# A nanobody against a fungal DUF1857 domain: mutations across the interface

The target is a DUF1857-domain-containing protein from Aspergillaceae, and the sequence shown may be one domain of it. The binder is a nanobody, a single antibody domain that reads its target mainly through three loops, CDR1 to CDR3.

Target sequence: MTQSYTTSTSLCSSTPTMLTLNIAYTEPVNNSSDPSIPVLTQEQVWNGLKLKARHPQDFIPSLDDSRILEERDDGTYIVREAHVAANLHESPMAGKWVREECQLHAPVRTYFTLPGGSVVENIVSIGHDQNLYLTFTYDWKLADIEPGTSEAEKAKDEHMRIAISSVQGTIRALRRMAEEGTL

Starting binder sequence: QVQLQESGGGLVQAGGSLRLSCAVSGSSFDFALMGWYRQAPGKQREFVASITDFGFEIYRDSVKGRFTISRDNAKNTVYLQMNSLKPEDTAVYYCNARPFFSRKRKKRGDYWGQGTQVTVSS

Structure prediction before any mutation:
């Protein structure tokens, strides 16, 4: 953490050790081979992503509350907090509020800036086969992890598991909301 | 009404194993999250493990590698397999179920079982 004249400034790379980890994961939204699963439109998926930005506990089981702190640009920029359920995870954030800045780019993506500078995007797109796909991307800033170590590889594996789970869980939540008529 | 019934607790020597069960009645086995919590005398209830409706498992660090959560939808039951038990694992273990959120409801509440005692002797 040292600024120094003696380097052209130095330098400082005196910042703490940090792993930057870029992950993306995609799933098809619809499965037309199973008639028990509702078919979602892009508008329905987008409405769900807007709801996720404003009410993340509807999609993320480890959250139990949320609140809007700031809203601008006709609702396309929001600052929100989400409450991590106490005792649900062994996490330093358990029982605390996490602040996120959210930008909504209708009808295709939401963009989240997290504490510490990490970025998450939720993207709905049309593929070559004309099907809808849901992609989450992550630019994680993980403090105190040295790149190129076994700890870095474990973090990559764990965050990939979380990414897969998050996409799958969001799609399942969207399907349930569509069945309830709330999208 | 949804009811959660735990079983499988008991007394076991350190290093031993127990398997807890939580049977769900009064609703289809369709919860966003099912899990296990524990409470030792004089301490706060703490998270042990959870599993989502699509099978994603989350563990407290101190039990990771020793405990395994699973669910059997045909039997409406969630399990906690506890291996390599330590005296520090002594507690009442509670089953928890978190329903899916619905915008037609004001707020979801969790369901809790009555608890089952696990005692690990040295």

Residues are numbered sequentially along each chain, not by an antibody scheme. Structures and binding outcomes alike are computed from predicted models; nothing here has been measured.

## The site and the starting interface

The target offers a helix rich in arginine (R161, R172, R176), a loop around P61 beside the helical residue D58, a second loop from N87 to E90, and a tail near the C-terminus containing E180 and T182.

In the starting model, CDR1 places D30 in a salt bridge with R176, while A32 and L33 rest on P61. CDR2 pairs D53 with R172 and lays F54 and F56 along the arginine helix. In the framework, Y37 and F47 cover the N87 loop, and R60 meets E90. CDR3 supplies R98 at P61, F100 against R176, F101 and R103 at D58, and K104 at the tail.

## CDR3 and CDR1 near R176 and P61

The first mutant carries F100→L in CDR3. F100 lies against target R176. Predicted affinity decreases relative to the starting design, which remains the running best. The model does not place L100 reliably, so its contacts cannot explain the result. One inference is that an aromatic ring suits the arginine better than an aliphatic chain does.

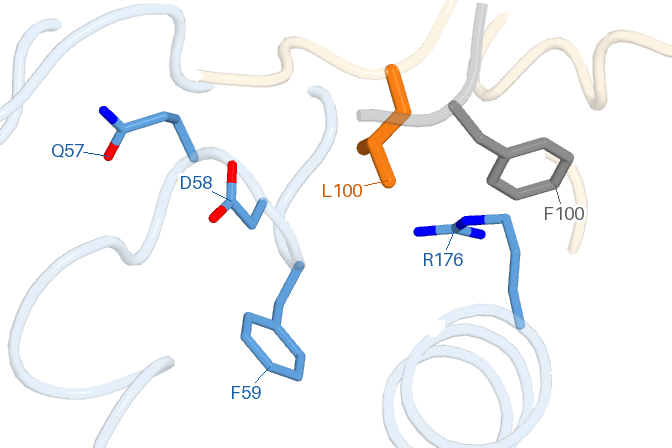
Close-up of F100→L with target residues Q57, D58, F59 and R176; the old side chain is gray, the new one orange and the target blue. These views use one predicted model apiece and draw its polar contacts as dashes; only those that persist from model to model count as bonds in the text.

The next mutant combines L33→V in CDR1 with K104→G in CDR3. L33 covers P61, while the K104 side chain hydrogen-bonds to the backbone of E180 and also touches T182. Predicted binding is reduced, and the running best stays. Neither new residue is placed with confidence. Both mutations remove side-chain bulk, but the pair cannot show which one matters.

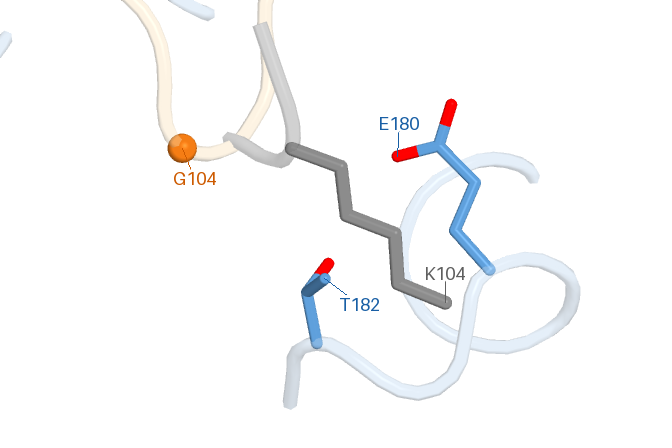
Close-up of K104→G, laid onto the earlier design's pose, with target residues E180 and T182.

R108→Y changes a CDR3 residue that only grazes Q57. Predicted affinity is unchanged, and the running best is kept. Y108 makes no lasting contact with the target, though binder Y37 gains a hydrogen bond to the backbone of N87. With so little contact at position 108 to begin with, a neutral result is unsurprising.

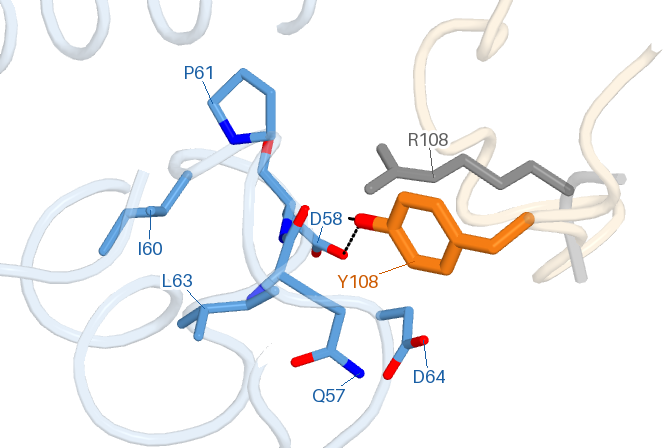
Close-up of R108→Y with target residues Q57, D58, I60, P61, L63 and D64.

F100→H returns to the position facing R176, where the phenylalanine offers an aromatic surface but no hydrogen bond. The modelled interaction gets stronger, and H100 enters the running best. The histidine still lies against R176 and now hydrogen-bonds to it; Y37 also bonds to the backbone of N87. Histidine probably helps by combining an aromatic ring with polarity.

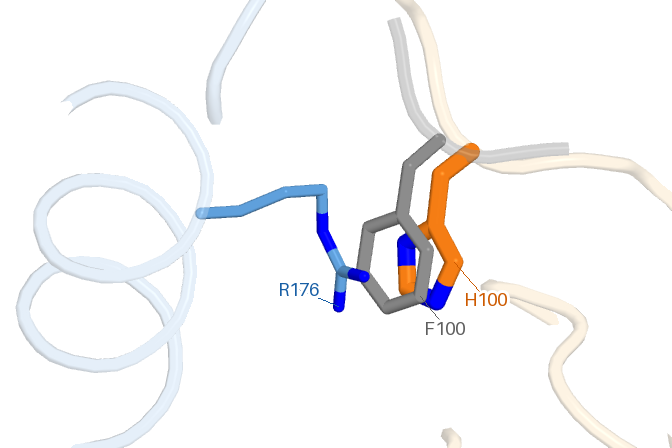
Close-up of F100→H with target residue R176.

D30→F replaces a CDR1 acid that, in the current model, makes only marginal contact with R176. Predicted binding is reduced, so D30 stays. F30 has no steady partner on the target, and binder D61 no longer sits close to the like-charged E90. Losing a negative charge near R176 is a plausible cause, though the slight contact at the outset leaves this uncertain.

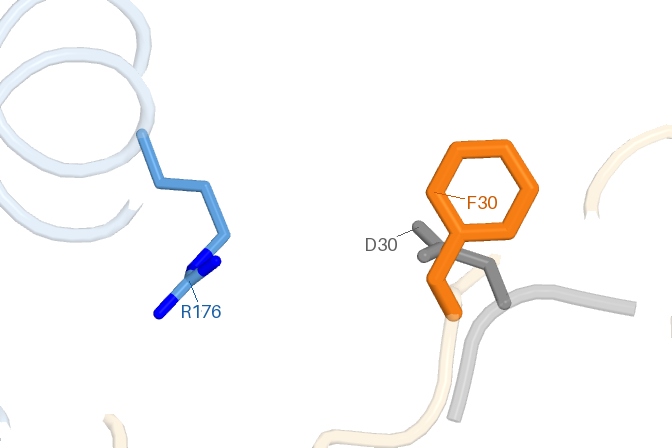
Close-up of D30→F with target residue R176.

## The D58 corner and the arginine helix

F101→I alters the CDR3 residue that covers D58. Predicted affinity shows no clear change, and F101 is retained. I101 shifts its contacts to Q57 and D64. The corner seems able to accept a smaller hydrophobic side chain by exchanging one set of neighbors for another.

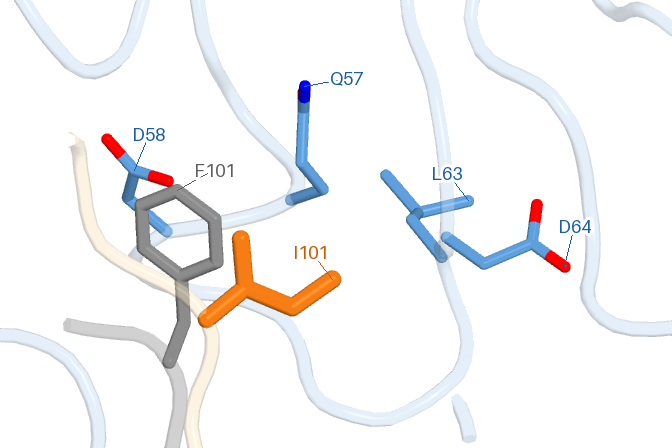
Close-up of F101→I with target residues Q57, D58, L63 and D64.

F54→V trims a CDR2 side chain that lies along the helix, touching S165, Q168, G169 and R172. Predicted affinity increases by a large margin, and V54 joins H100 in the running best. V54 keeps S165, Q168 and R172 but gives up G169, while binder R103 gains contact with T182. The compact side chain may simply fit this surface better; the contact changes are too small to account for the size of the gain.

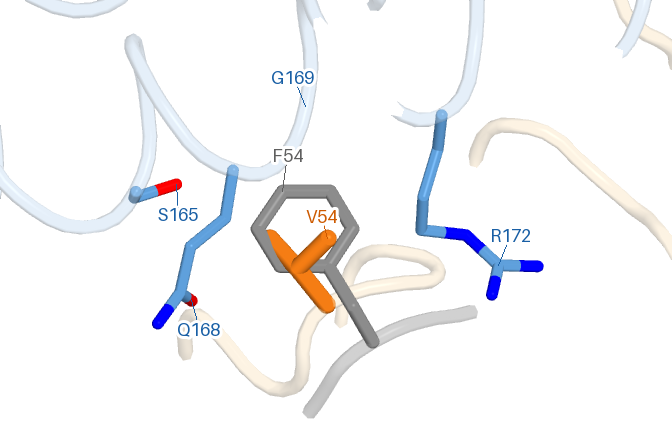
Close-up of F54→V with target residues S165, Q168, G169 and R172.

## R98, D53 and T52

R98→E reverses the charge of a CDR3 residue that lightly touches P61 and L88. The modelled interaction gets weaker, and R98 is kept. E98 retains only a slight touch on P61, and R103 loses T182. These modest losses do not fully explain the decline. Position 98 may disfavor a negative charge, but no charged target partner is seen there.

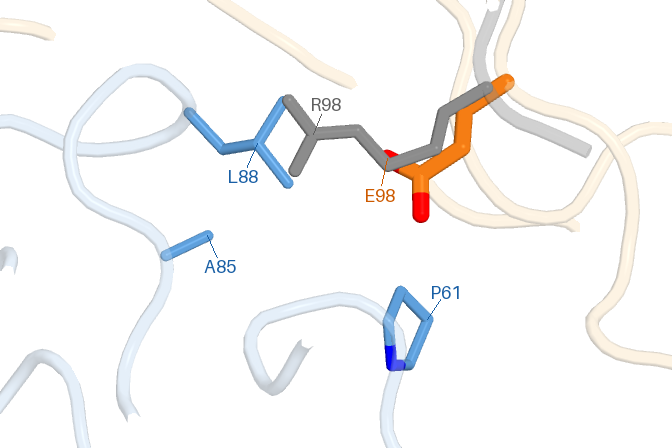
Close-up of R98→E with target residues P61, A85 and L88.

D53→F removes the CDR2 acid that forms a salt bridge with R172. Predicted affinity decreases sharply, and the running best keeps D53. F53 does find contacts, at P61, G169 and R172, and its backbone bonds to R172. Even so, the E57 backbone bond to R161 and the R103 contact with T182 disappear. The likeliest reason is the lost charge pairing, which added hydrophobic contact does not replace.

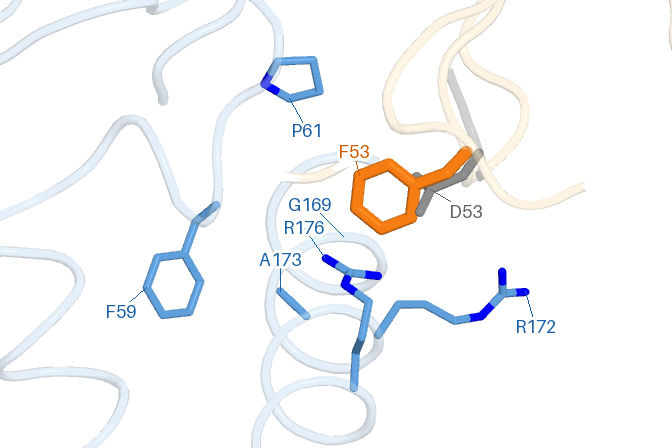
Close-up of D53→F with target residues F59, P61, G169, R172, A173 and R176.

The following mutant joins T52→S in CDR2 with R98→P in CDR3. T52 brushes S165; R98 brushes P61 and L88. Predicted binding is again much reduced, and neither mutation is carried forward. The model gives no dependable placement for either new residue, so contacts offer no explanation. Proline restricts the backbone and removes the positive charge, which makes it the more disruptive change on paper, but the pair does not isolate its effect.

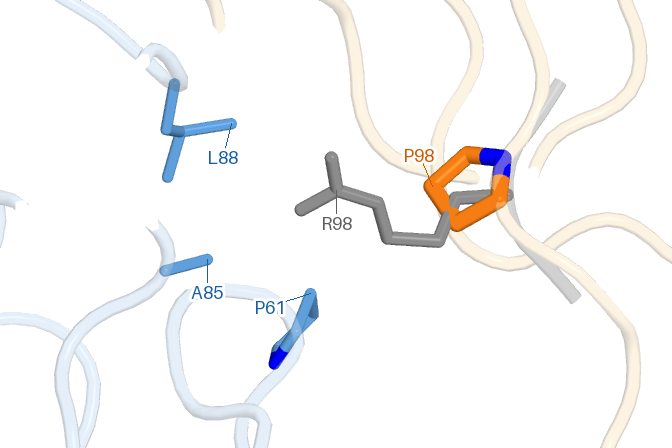
Close-up of R98→P, laid onto the earlier design's pose, with target residues P61, A85 and L88.

## E57 and the basic stretch of CDR3

E57→Y changes a CDR2 residue whose backbone, not its side chain, hydrogen-bonds to R161. Predicted affinity is unchanged, and E57 stays. Y57 keeps the backbone bond and adds side-chain contact with R161. Because the original bond does not depend on the side chain, tolerance here makes sense; the extra contact brings no visible gain.

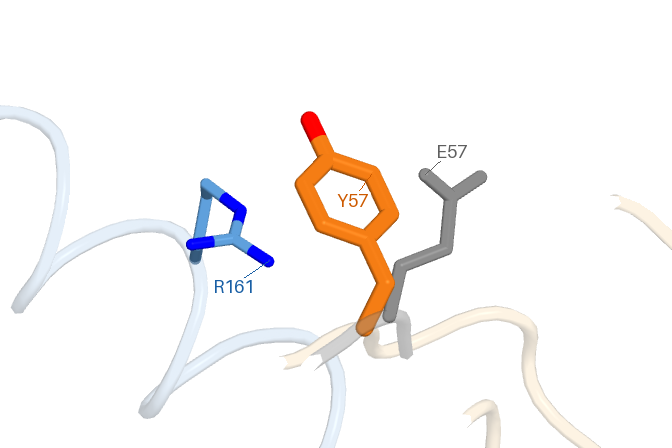
Close-up of E57→Y with target residue R161.

K104→N shortens the CDR3 side chain that hydrogen-bonds to the backbone of E180. The prediction is neutral, and K104 remains. N104 has no steady contact. Elsewhere, R98 gains a hydrogen bond to N87, while A32 loses P61. The lysine's bond to the tail therefore appears dispensable, perhaps because other contacts shift to compensate.

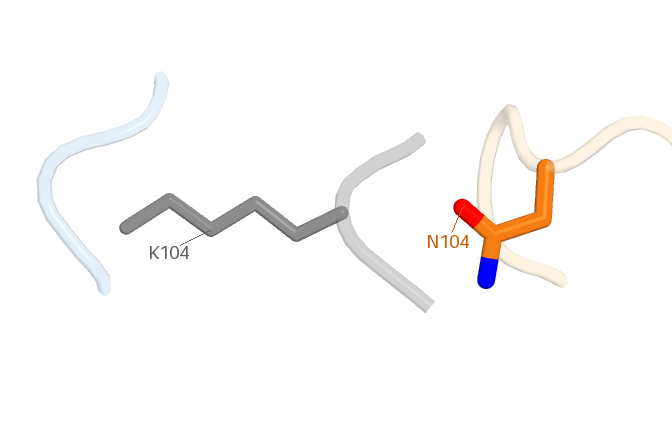
Close-up of K104→N, with the old binder laid onto the new pose and no target residue close enough to be drawn.

K107→R swaps one positive CDR3 side chain for another at a position with no steady target contact. Predicted binding holds level, and the running best is unaltered. R107 only skims L63 and D64. Conserving the charge at a peripheral position would be expected to change little.

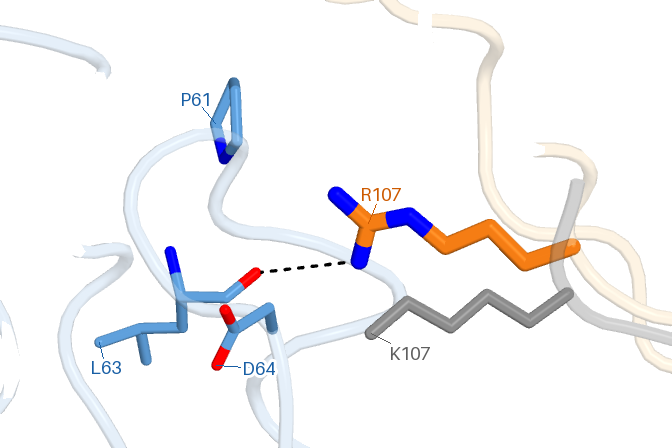
Close-up of K107→R with target residues P61, L63 and D64.

R105→I replaces a charged CDR3 residue, also without a steady partner, with a hydrophobic one. Here too the predicted affinity does not move, and R105 is retained. I105 makes no lasting contact either, which is consistent with a side chain that contributes little to the modelled interface.

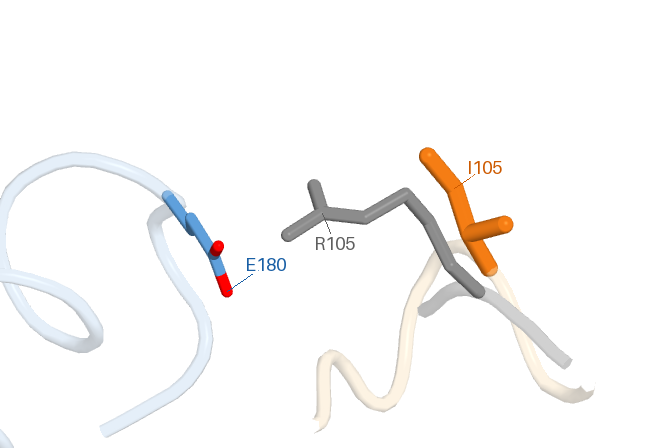
Close-up of R105→I with target residue E180.

Two CDR3 mutations come together next: F101→S and R103→D. F101 covers D58, and R103 reaches L51 and T182. Predicted affinity is unchanged, and neither mutation is adopted. The S101 side chain hydrogen-bonds to the backbone of Q57, while D103 has no steady contact. The new polar bond may offset some lost packing, but the separate effects remain unknown.

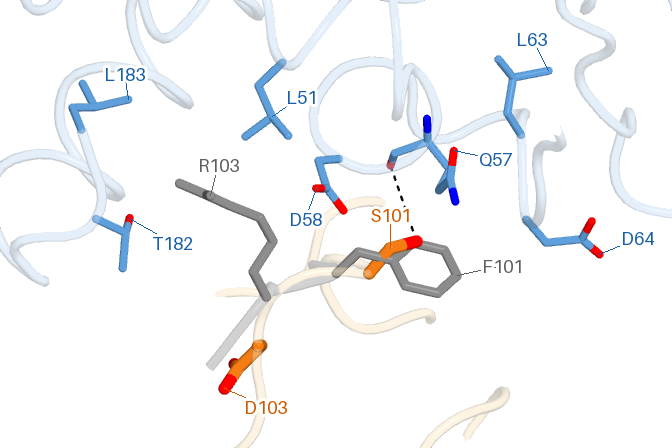
Close-up of F101→S and R103→D with target residues L51, Q57, D58, L63, D64, T182 and L183.

## Position 100 and the D58 corner again

H100→R places a longer, positively charged side chain where H100 both touches and hydrogen-bonds to R176. The modelled interaction becomes much weaker, and H100 stays. R100 still touches R176, but now sits near both R172 and R176 with the same charge. F47 gains E90 and R98 gains a bond to N87, whereas D61 loses its backbone bond to E90. Repulsion between arginines is the likely reason.

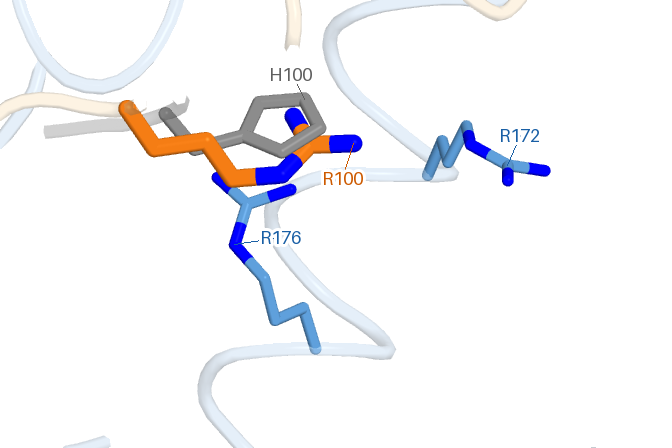
Close-up of H100→R with target residues R172 and R176.

The next mutant pairs E57→Y with F101→W. E57 holds R161 through its backbone, and F101 covers D58. Predicted binding is unchanged, so both original residues remain. Y57 keeps the backbone bond and adds contact with R161; W101 spreads over H55, Q57 and D58, while R103 loses T182. The wider aromatic surface gives more contact without a predicted benefit in this combination.

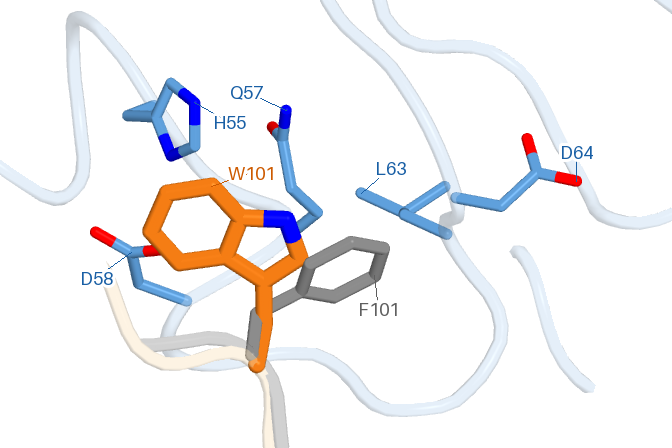
Close-up of F101→W with target residues H55, Q57, D58, L63 and D64.

F101→W also appears with S102→D. F101 again starts on D58, and S102 hydrogen-bonds to E180. Predicted affinity increases, and both mutations enter the running best. W101 reaches H55, Q57, D58 and D64. D102 has no steady contact, but R108 now hydrogen-bonds to the backbones of I60 and L63 and touches P61. Contacts from A32 to P61 and from R103 to T182 are lost. The broader tryptophan surface and the newly engaged R108 may both help; the credit cannot be divided.

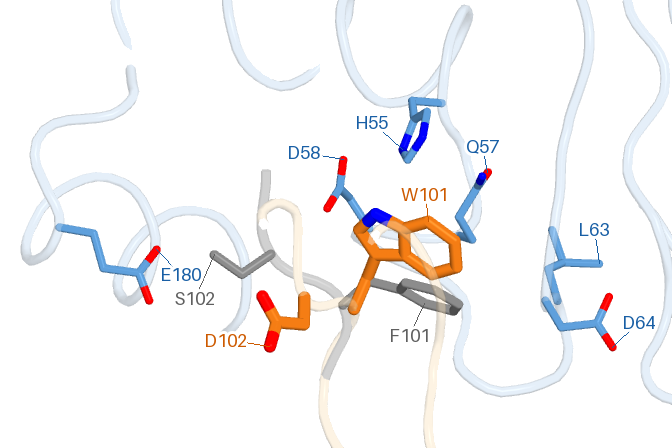
Close-up of F101→W and S102→D with target residues H55, Q57, D58, L63, D64 and E180.

This last mutant is the overall best. It carries V54, H100, W101 and D102, and its predicted affinity is far above that of the starting design.

Final binder sequence: QVQLQESGGGLVQAGGSLRLSCAVSGSSFDFALMGWYRQAPGKQREFVASITDVGFEIYRDSVKGRFTISRDNAKNTVYLQMNSLKPEDTAVYYCNARPHWDRKRKKRGDYWGQGTQVTVSS

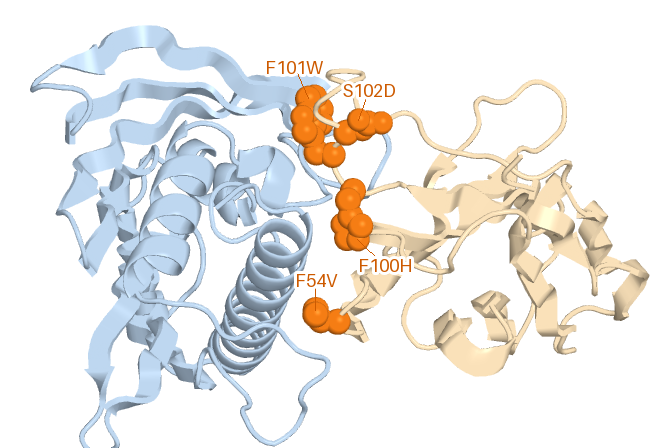
The whole final complex, with the target pale blue, the binder pale orange and the side chains that differ from the start shown as orange spheres.

## What this target wants from a binder

The predictions favor a binder that answers the arginine helix with complementary chemistry. At position 53 they favor an acid paired with R172; a phenylalanine there costs heavily despite its contacts. An acid at position 30 also looks preferable to phenylalanine, though its contact is weaker. Position 54 favors compact valine over phenylalanine.

Position 100 is the most fully explored. Facing R176, histidine is preferred to phenylalanine, leucine falls below phenylalanine, and arginine is strongly disfavored beside histidine. An aromatic, polar side chain suits this spot; extra positive charge should be avoided.

At the D58 corner, position 101 is forgiving. Isoleucine is neutral, as are serine and tryptophan in their respective pairs, and tryptophan ranks higher only alongside D102. A broad aromatic there is a reasonable choice, not a proven requirement.

R98 is best left alone: glutamate weakens the prediction, and proline does badly in a pair with T52→S. Positions 57, 105 and 107 tolerate the changes tried. K104 accepts asparagine, so its glycine pairing with L33→V leaves L33 under suspicion, without proof. R108 could become tyrosine early on, but it makes several contacts in the final model, where that swap is untested. The framework residues Y37, F47 and R60 cover the N87 to E90 loop throughout the reasoning above, yet none was mutated, so their importance is inferred from contacts alone.